User: The target is an HDOD domain-containing protein from Oxalobacteraceae: MKTIRIPPRPSLLADVQQELSARDPDPRKLAKIIAHDVSLAASLMKLTNSSFFGLRLKASSVEHAVDLLGLNQCSLLLTGIIARQTISQGGASMARFWDFSTKRAQAMAYLARQMRACPTDLAHTFGLFCDIGVPLLMEKFPDYSKSMEKASRDFINSITDLEDLRFNANHAAVGSLLARTWGLPNEVSLAILLQHDYRSLQDRATEDSVRTLIALSLLAEYAIHKYHGEDVFAEWEKGGDIACHFLGLSQHEVEDRFEELHEMFNSTN

The starting nanobody is: QVQLQESGGGLVQPGGSLRLSCAASGTDLSKNDVGWYRQAPGKERELVASIFHGGFIFYAESVEGRFTISRDNVKNTLYLQMNSLKPEDTAMYYCRDDTKNSWGQGTQVTVSS

In silico complex, binder last:
């Protein structure tokens, strides 16, 4: 039996996590770790200065970015950046995957900040990372992409249930497993696992932070679909009302957020 | 209320075998993602093996070929068959229901040198 290949935790990520877990974490040591990787440094600077984060001051250096963000928030953002650098395969299909995942991360950061729903860095990292199981399953199963295209248009059945039926695995489970092996916070890995279980949004046994990430992600994905001119989004039909109820959003408020995101996406393209 | 109780740990010589059990109540292990984790002294807790809700099984590279995870749906019990044990397998072993984010108390495995 062939197993799904789970990439090992990158040494760069382990170095970041080790510094954060020290008794007296040093922002200068973290900045040095980041600065040794030109691509990581550039990505962090671009993200820190992004309008989606809404910081009042622009970072002028890696050390300044670490100071503005704070150690914990910086670590979470770096996790997402490192994951993208580590998991890139398959040319054009990966370009579309990362384009969508980047927009979802940006939208989630904006929504989390605007609504004061959860930490901005947590939302961004979840939005970037939550579908990371998709490329891993694509590597394992040659017909995965075609099956997922069909499953994503199903208005009744859970995407992950359809995947389980065909592959005995699904992208939420695989992504959650990766998050756990890479040492991401439990709330991130659990939210990834439950991302398509919209009943969990109504379950008080599920932590508020986890439910918030799931609801914001669905809202962000719908905004991206509308931005691309797509009239129908099956996941919104299955979970949109529940997500709006959990977030306390009226239809009018949802439309306002989508208009704001539309303008922001235009300004960054 | 989810309760997970591990058993079957102990002292064993290198090359030996142990079978760990995790009896569950308040949750249905057959409907959740579940797994075994371990923590050696001074190290962070790590995933050893997992069974997905859909039936797919994952093993950490360090134990693949030596350990076998399984589940008895009638008894609602998760197992870890550990063969060809090495001193580096010495750790506290934990059962976890990943879907419910619930941990057992752990069972000690010591591979003597």
């Amino acid at each position: 039996m062939k197993t799904i290949r789970i990439p090992p935790r990158p040494s760069l990520l382990a170095d970041v996590q080790q510094e954060l877990s020290a008794r007296d974490p040093d922002p200068r040591k973290l900045a040095k770790i980041i600065a040794h990787d030109v691509s990581l440094a550039a990505s962090l600077m671009k993200l820190t200065n992004s309008s989606f984060f809404g910081l009042r001051l622009k970072a002028s250096s890696v050390e300044h970015a670490v100071d503005l963000l704070g150690l914990n928030q910086c670590s979470l953002l770096l996790t997402g950046i490192i994951a993208r650098q580590t998991i890139s395969q398959g040319g054009a299909s990966m370009a579309r995957f990362w384009d969508f995942s980047t927009k979802r991360a940006q939208a989630m950061a904006y929504l989390a900040r605007q609504m004061r729903a959860c930490p901005t860095d947590l939302a961004h990292t979840f939005g970037l990372f939550c579908d990371i199981g998709v490329p891993l399953l694509m590597e394992k199963f040659p017909d995965y992409s075609k099956s997922m295209e069909k499953a994503s248009r199903d208005f009744i059945n859970s995407i992950t249930d359809l995947e389980d039926l065909r592959f005995n695995a699904n992208h939420a489970a695989v992504g959650s497993l990766l998050a756990r092996t890479w040492g991401l916070p439990n709330e991130v890995s659990l939210a990834i696992l439950l991302q398509h279980d919209y009943r969990s949004l109504q379950d008080r046994a599920t932590e508020d932070s986890v439910r918030t990430l799931i609801a914001l992600s669905l809202l962000a994905e719908y905004a991206i679909h509308k931005y691309h001119g797509e009239d129908v989004f099956a996941e919104w039909e299955k979970g949109g009302d529940i997500a709006c109820h959990f977030l306390g959003l009226s239809q009018h408020e949802v439309e306002d957020r989508f208009e704001e995101l539309h303008e922001m996406f235009n300004s960054t393209n | 209320q989810v309760q997970l109780q591990e058993s079957g740990g102990g002292l064993v010589q290198p090359g030996g075998s142990l079978r760990l059990s995790c009896a569950a109540s308040g949750t249905d292990l057959s409907k959740n993602d579940v797994g075994w984790y371990r923590q050696a002294p001074g190290k962070e807790r790590e995933l050893v093996a997992s069974i997905f809700h859909g039936g797919f099984i994952f093993y950490a590279e360090s134990v693949e070929g030596r350990f076998t995870i399984s589940r008895d749906n009638v008894k609602n019990t998760l197992y870890l068959q550990m063969n060809s044990l090495k001193p580096e397998d010495t750790a506290m072993y934990y059962c976890r229901d990943d879907t419910k984010n619930s941990w057992g108390q752990g069972t000690q495995v010591t591979v003597s040198s």

All structures and binding outcomes here are computed predictions, not measurements.

Numbering each chain sequentially, the first mutation is G to M at position 54, in the binder's CDR2, where glycine grazes target D164 and N168. In which direction does it push binding?

Expert: Sharply downward, in the prediction, so the starting design remains the baseline. No reliable bound arrangement emerges. The loop may need glycine's small size or backbone freedom.

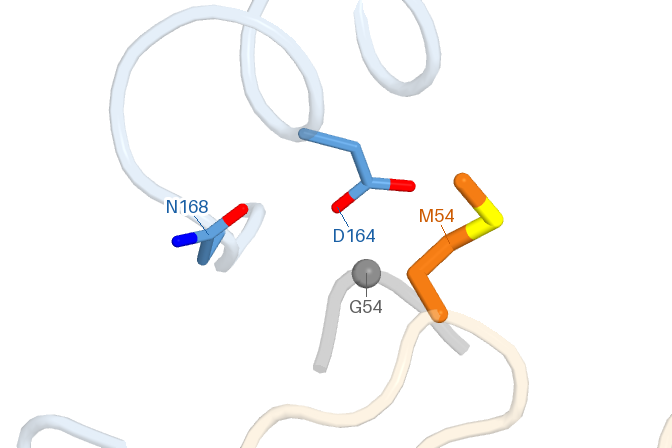
G to M at position 54, with the old residue gray, the new one orange, and target D164 and N168 blue. Here and below, any dashes link polar atoms that lie close in one sampled model; some don't hold up in repeat predictions, and the text doesn't count them.

User: The next variant combines F to K at position 52, G to D at 54 and D to G at 98. In CDR2, F52 rests against target A169, A173, V174 and L177; in CDR3, D98 forms a salt bridge with target R180. Harmful or helpful?

Expert: Very harmful, apparently, with no convincing complex predicted. The baseline stays. A charge in a hydrophobic patch, the loss of G54 and the missing salt bridge could each contribute.

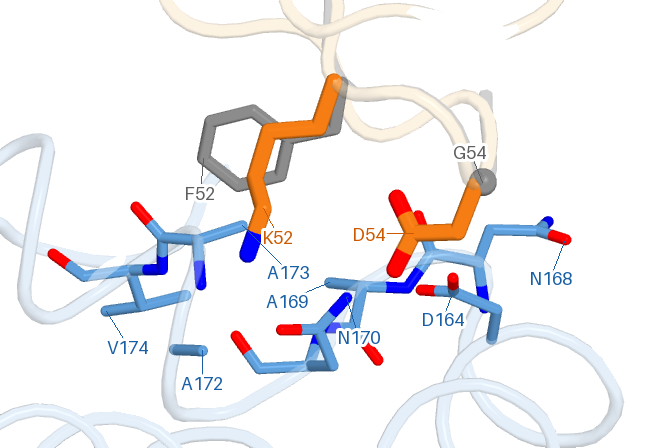
F to K at position 52 and G to D at 54, overlaid on the baseline pose near target D164, N168, A169, A173 and V174.

User: What verdict would you give T to N at position 99? This CDR3 threonine only skims target L190, L193 and L194.

Expert: Favourable; predicted binding goes up, making this the baseline. N99 settles against target L193, and binder G55 gains a backbone hydrogen bond with target N168, although binder Y37 loses its hydrogen bond to target R180. The benefit may come from the whole interface resettling.

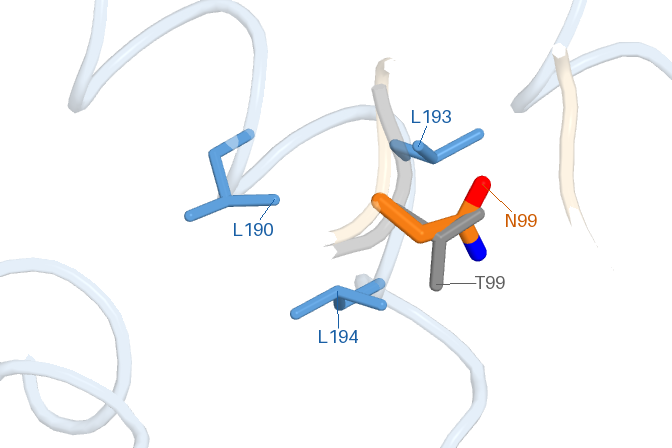
T to N at position 99, beside target L190, L193 and L194.

User: R96 in CDR3 lies against target R180, two positive charges together. Which way does R to G at position 96 push binding?

Expert: Steeply downward, as modelled, with no dependable complex, so R96 stays. Its contacts don't explain this; perhaps glycine leaves CDR3 too floppy.

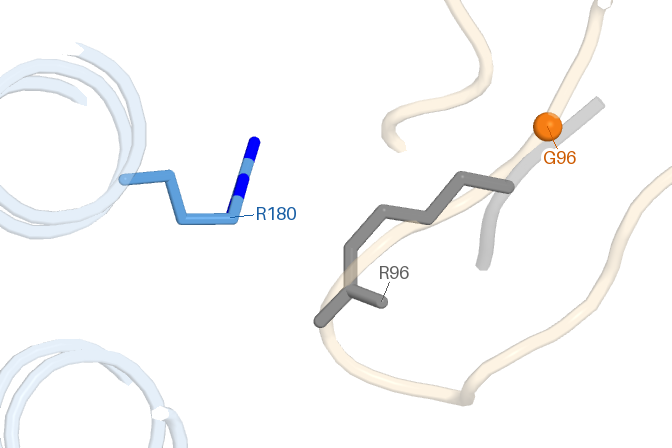
R to G at position 96, beside target R180.

User: Is F to M at position 56 harmful or helpful? This CDR2 residue touches target T3, I4, N168 and A169, and its backbone hydrogen-bonds to that of N168.

Expert: Helpful, the prediction suggests, and it joins the baseline. M56 keeps those contacts and adds target K2, K140 and F141. Binder G54 and I57 gain backbone hydrogen bonds to target N168 and K2, respectively. Flexible methionine probably fits between these target segments better than a rigid ring.

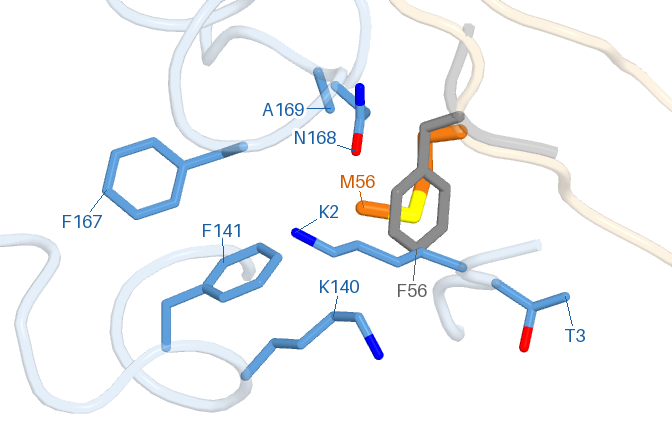
F to M at position 56, among target K2, T3, K140, F141, N168 and A169.

User: How would you judge G to V at position 55, where the CDR2 backbone bonds to target N168?

Expert: Unfavourable; predicted binding falls far, and the baseline holds. The nanobody finds no clear placement. Branched valine may resist a loop shape that glycine adopts easily.

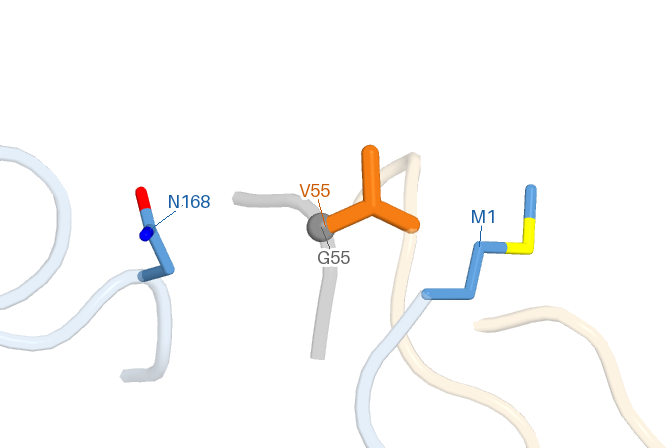
G to V at position 55, near target M1 and N168.

User: Take F to L at position 52, N to F at 99 and N to T at 101. F52 covers the target patch around A173, N99 touches target L193, and N101 in CDR3 brushes target N186 and L190. Where does binding go?

Expert: Nowhere much, by prediction, so the baseline is unchanged. L52 reaches only target A173, while F99 touches target L193 and L194, and T101 meets target L190. Gains in CDR3 may offset losses in CDR2.

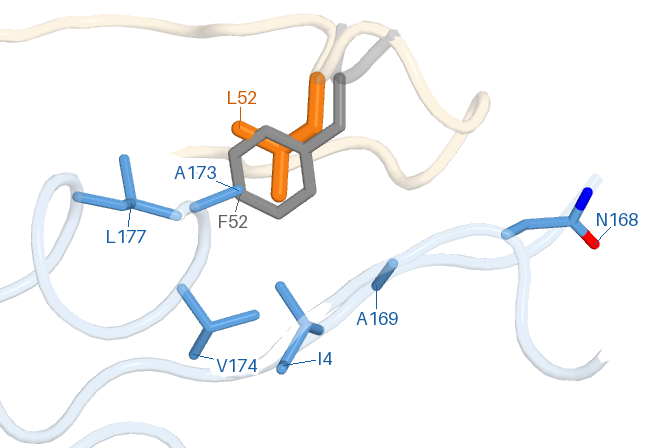
F to L at position 52, facing target A169, A173, V174 and L177.

User: Do H to N at position 53, G to T at 54 and G to Q at 55 together harm or help? In CDR2, H53 hardly reaches target D164, while both glycines hydrogen-bond to target N168.

Expert: They harm predicted binding greatly and are dropped. N53 gains hydrogen bonds to target D164 and N170, but neither T54 nor Q55 keeps a steady contact. Losing the glycines' bonds probably outweighs that gain.

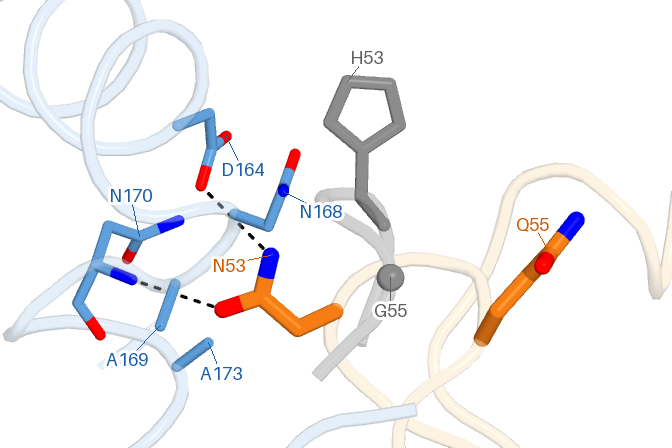
H to N at position 53 and G to Q at 55, near target D164, N168 and N170.

User: What is your verdict on I to V at position 57, F to Y at 58 and D to E at 98? In CDR2, I57 touches target M1 and T3 and pairs its backbone with K2 and I4, while F58 contacts target I6 and L177. D98 bridges to target R180.

Expert: Favourable; expected binding rises, and all three enter the baseline. V57 preserves its predecessor's contacts, Y58 adds target T181, and E98 lies along target R180 while keeping the salt bridge. Extra reach may outweigh a few lost framework contacts, but no single mutation can be credited.

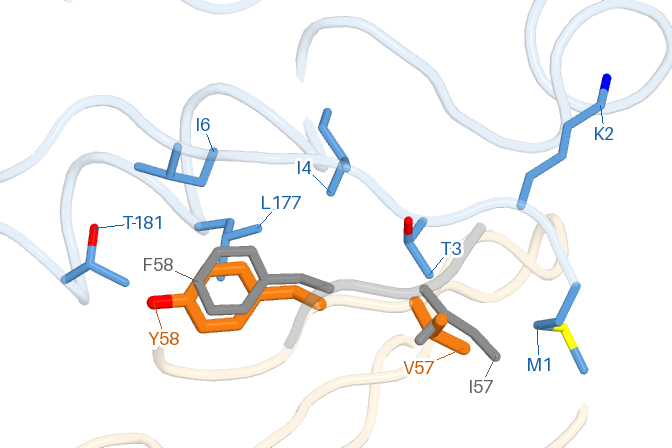
I to V at position 57 and F to Y at 58, with target M1 to I4, I6, L177 and T181.

User: In which direction do F to V at position 52, G to L at 54 and G to S at 55 move binding? F52 now touches target I4 as well as the A173 patch, and both glycines bond to target N168.

Expert: Far downward, as computed, leaving the baseline in place. V52 retains only target A173 and L177, and L54 loses the bond to target N168. S55 bonds to target K2 and N168, but binder M56 sheds contacts. Thinner packing and a reshaped loop could both matter.

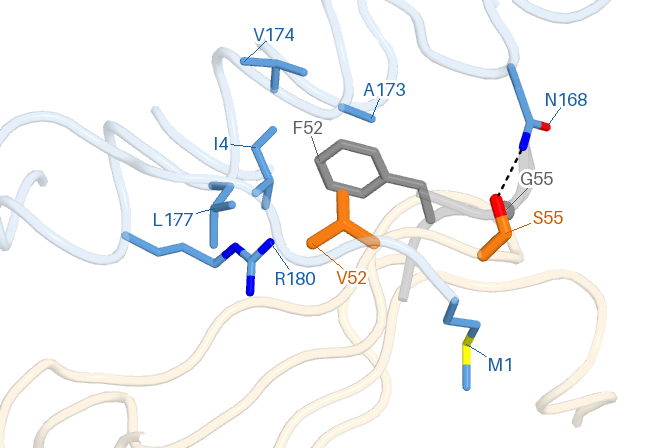
F to V at position 52 and G to S at 55, near target M1, N168, A173 and L177.

User: Y58 leans on target I6, L177 and T181. Is Y to D at position 58 harmful or helpful?

Expert: Very harmful, according to the prediction, so Y58 stays. D58 touches only target L177, and binder G54 loses its bond to target N168. A short, charged side chain probably suits this largely hydrophobic surface poorly.

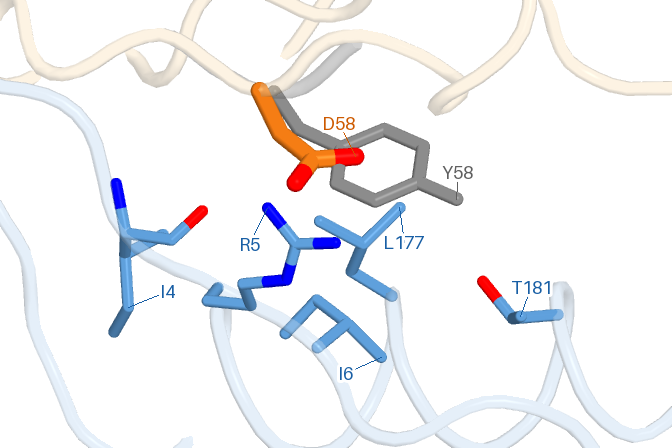
Y to D at position 58, beside target I6, L177 and T181.

User: How would you rate N to L at position 99, where CDR3 meets target L193?

Expert: Unfavourable; modelled binding goes down, and N99 is kept. L99 touches both L193 and L194 on the target, so the contacts don't explain the drop. More hydrophobic contact is no guarantee of improvement.

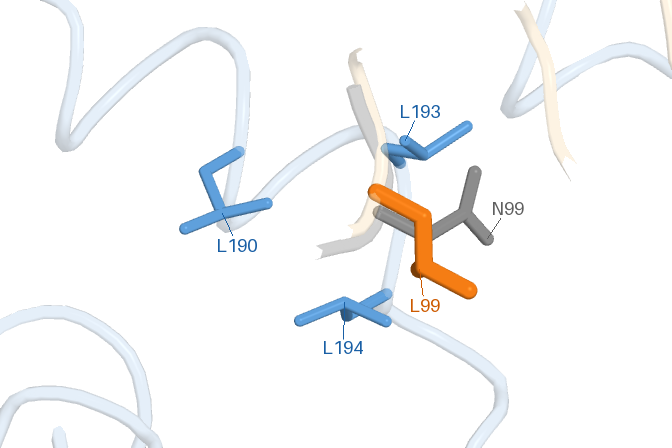
N to L at position 99, beside target L190, L193 and L194.

User: Which way does F to R at position 52 send binding? The ring contacts target I4, A169, A173, V174 and L177.

Expert: Sharply downward, with no credible complex predicted, so the baseline stands. Burying arginine's charge among these nonpolar residues is likely costly.

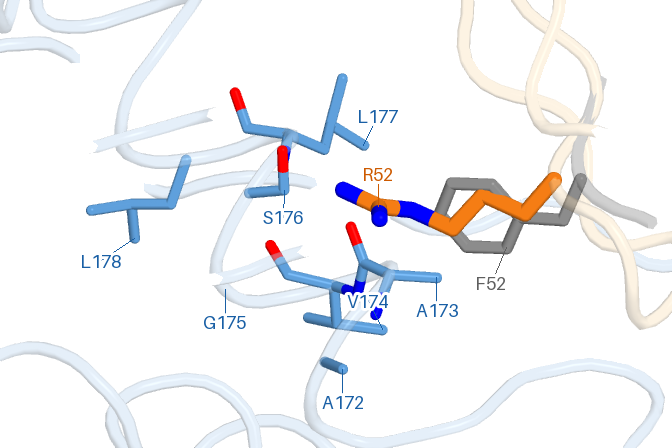
F to R at position 52, overlaid on the baseline pose near target A173, V174 and L177.

User: Consider F to L at position 52, H to K at 53 and V to I at 57. F52 covers that same patch, H53 grazes target D164, and V57 runs along target M1 to I4. Harmful or helpful?

Expert: Neither, apparently; predicted binding is similar, and the baseline stays. L52 touches only target A173, K53 forms salt bridges with target D161 and D164, and I57 keeps the backbone pairing. The bridges may compensate for reduced packing, or leucine may simply suffice.

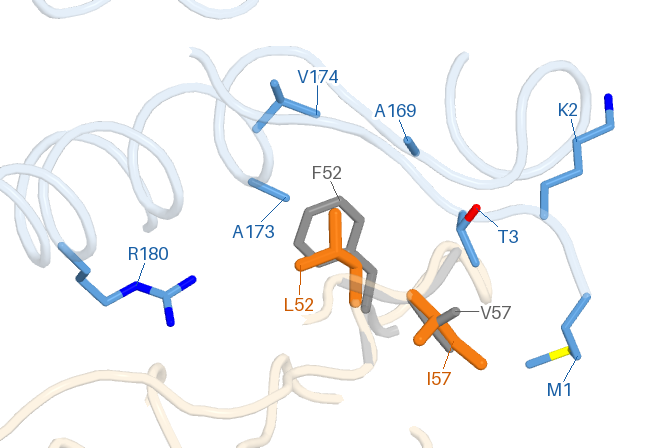
F to L at position 52 and V to I at 57, with target M1, K2, T3, A169, A173 and V174.

User: What verdict goes to D to L at position 33, H to S at 53 and V to L at 57? D33 in CDR1 scarcely meets target A173 and L193, H53 skims target D164, and V57 lines the target's N-terminus.

Expert: Neutral; computed binding is about flat, and none is carried forward. L33 contacts target A173, L177 and L193, and S53 hydrogen-bonds to target D164. L57 keeps its backbone bonds but loses packing against target M1 and T3. Gains and losses may cancel.

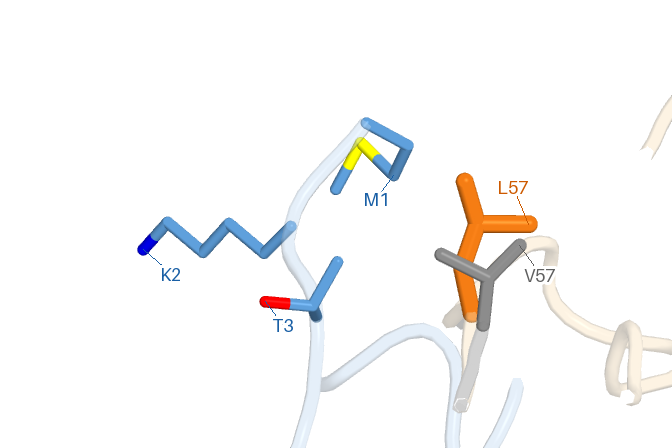
V to L at position 57, beside target M1, K2 and T3.

User: Which design comes out best, and what does this target want?

Expert: The current baseline, carrying M56, V57, Y58, E98 and N99, is predicted to bind far better than the start: QVQLQESGGGLVQPGGSLRLSCAASGTDLSKNDVGWYRQAPGKERELVASIFHGGMVYYAESVEGRFTISRDNVKNTLYLQMNSLKPEDTAMYYCRDENKNSWGQGTQVTVSS

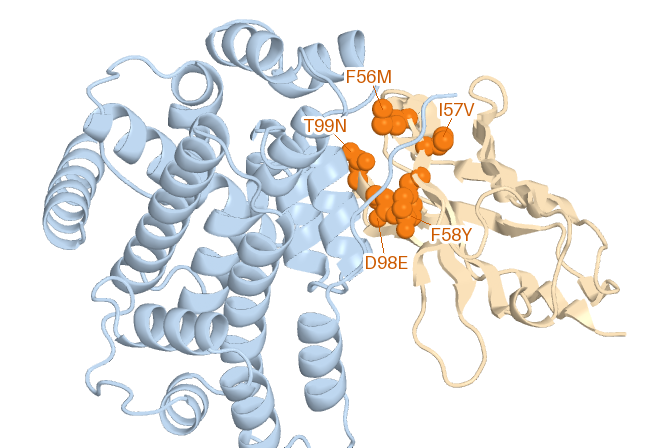
The final complex, with the target pale blue, the binder pale orange, and side chains that differ from the start as orange spheres.

The predictions favour an interface centred on the binder's CDR2. Position 52 suits phenylalanine against the target's hydrophobic A173 patch, with leucine tolerated in combinations. Glycines at 54 and 55 bond to target N168, and flexible methionine beats phenylalanine at 56. An aliphatic residue at 57 pairs its backbone with the target's N-terminus, while an aromatic at 58 covers target I6 and L177.

In CDR3, they favour keeping R96, an acidic residue at 98 facing target R180, and asparagine over threonine or leucine at 99. They argue against charge at 52 or 58, replacing G54 or G55, and cutting R96 back to glycine merely because it sits near a like charge.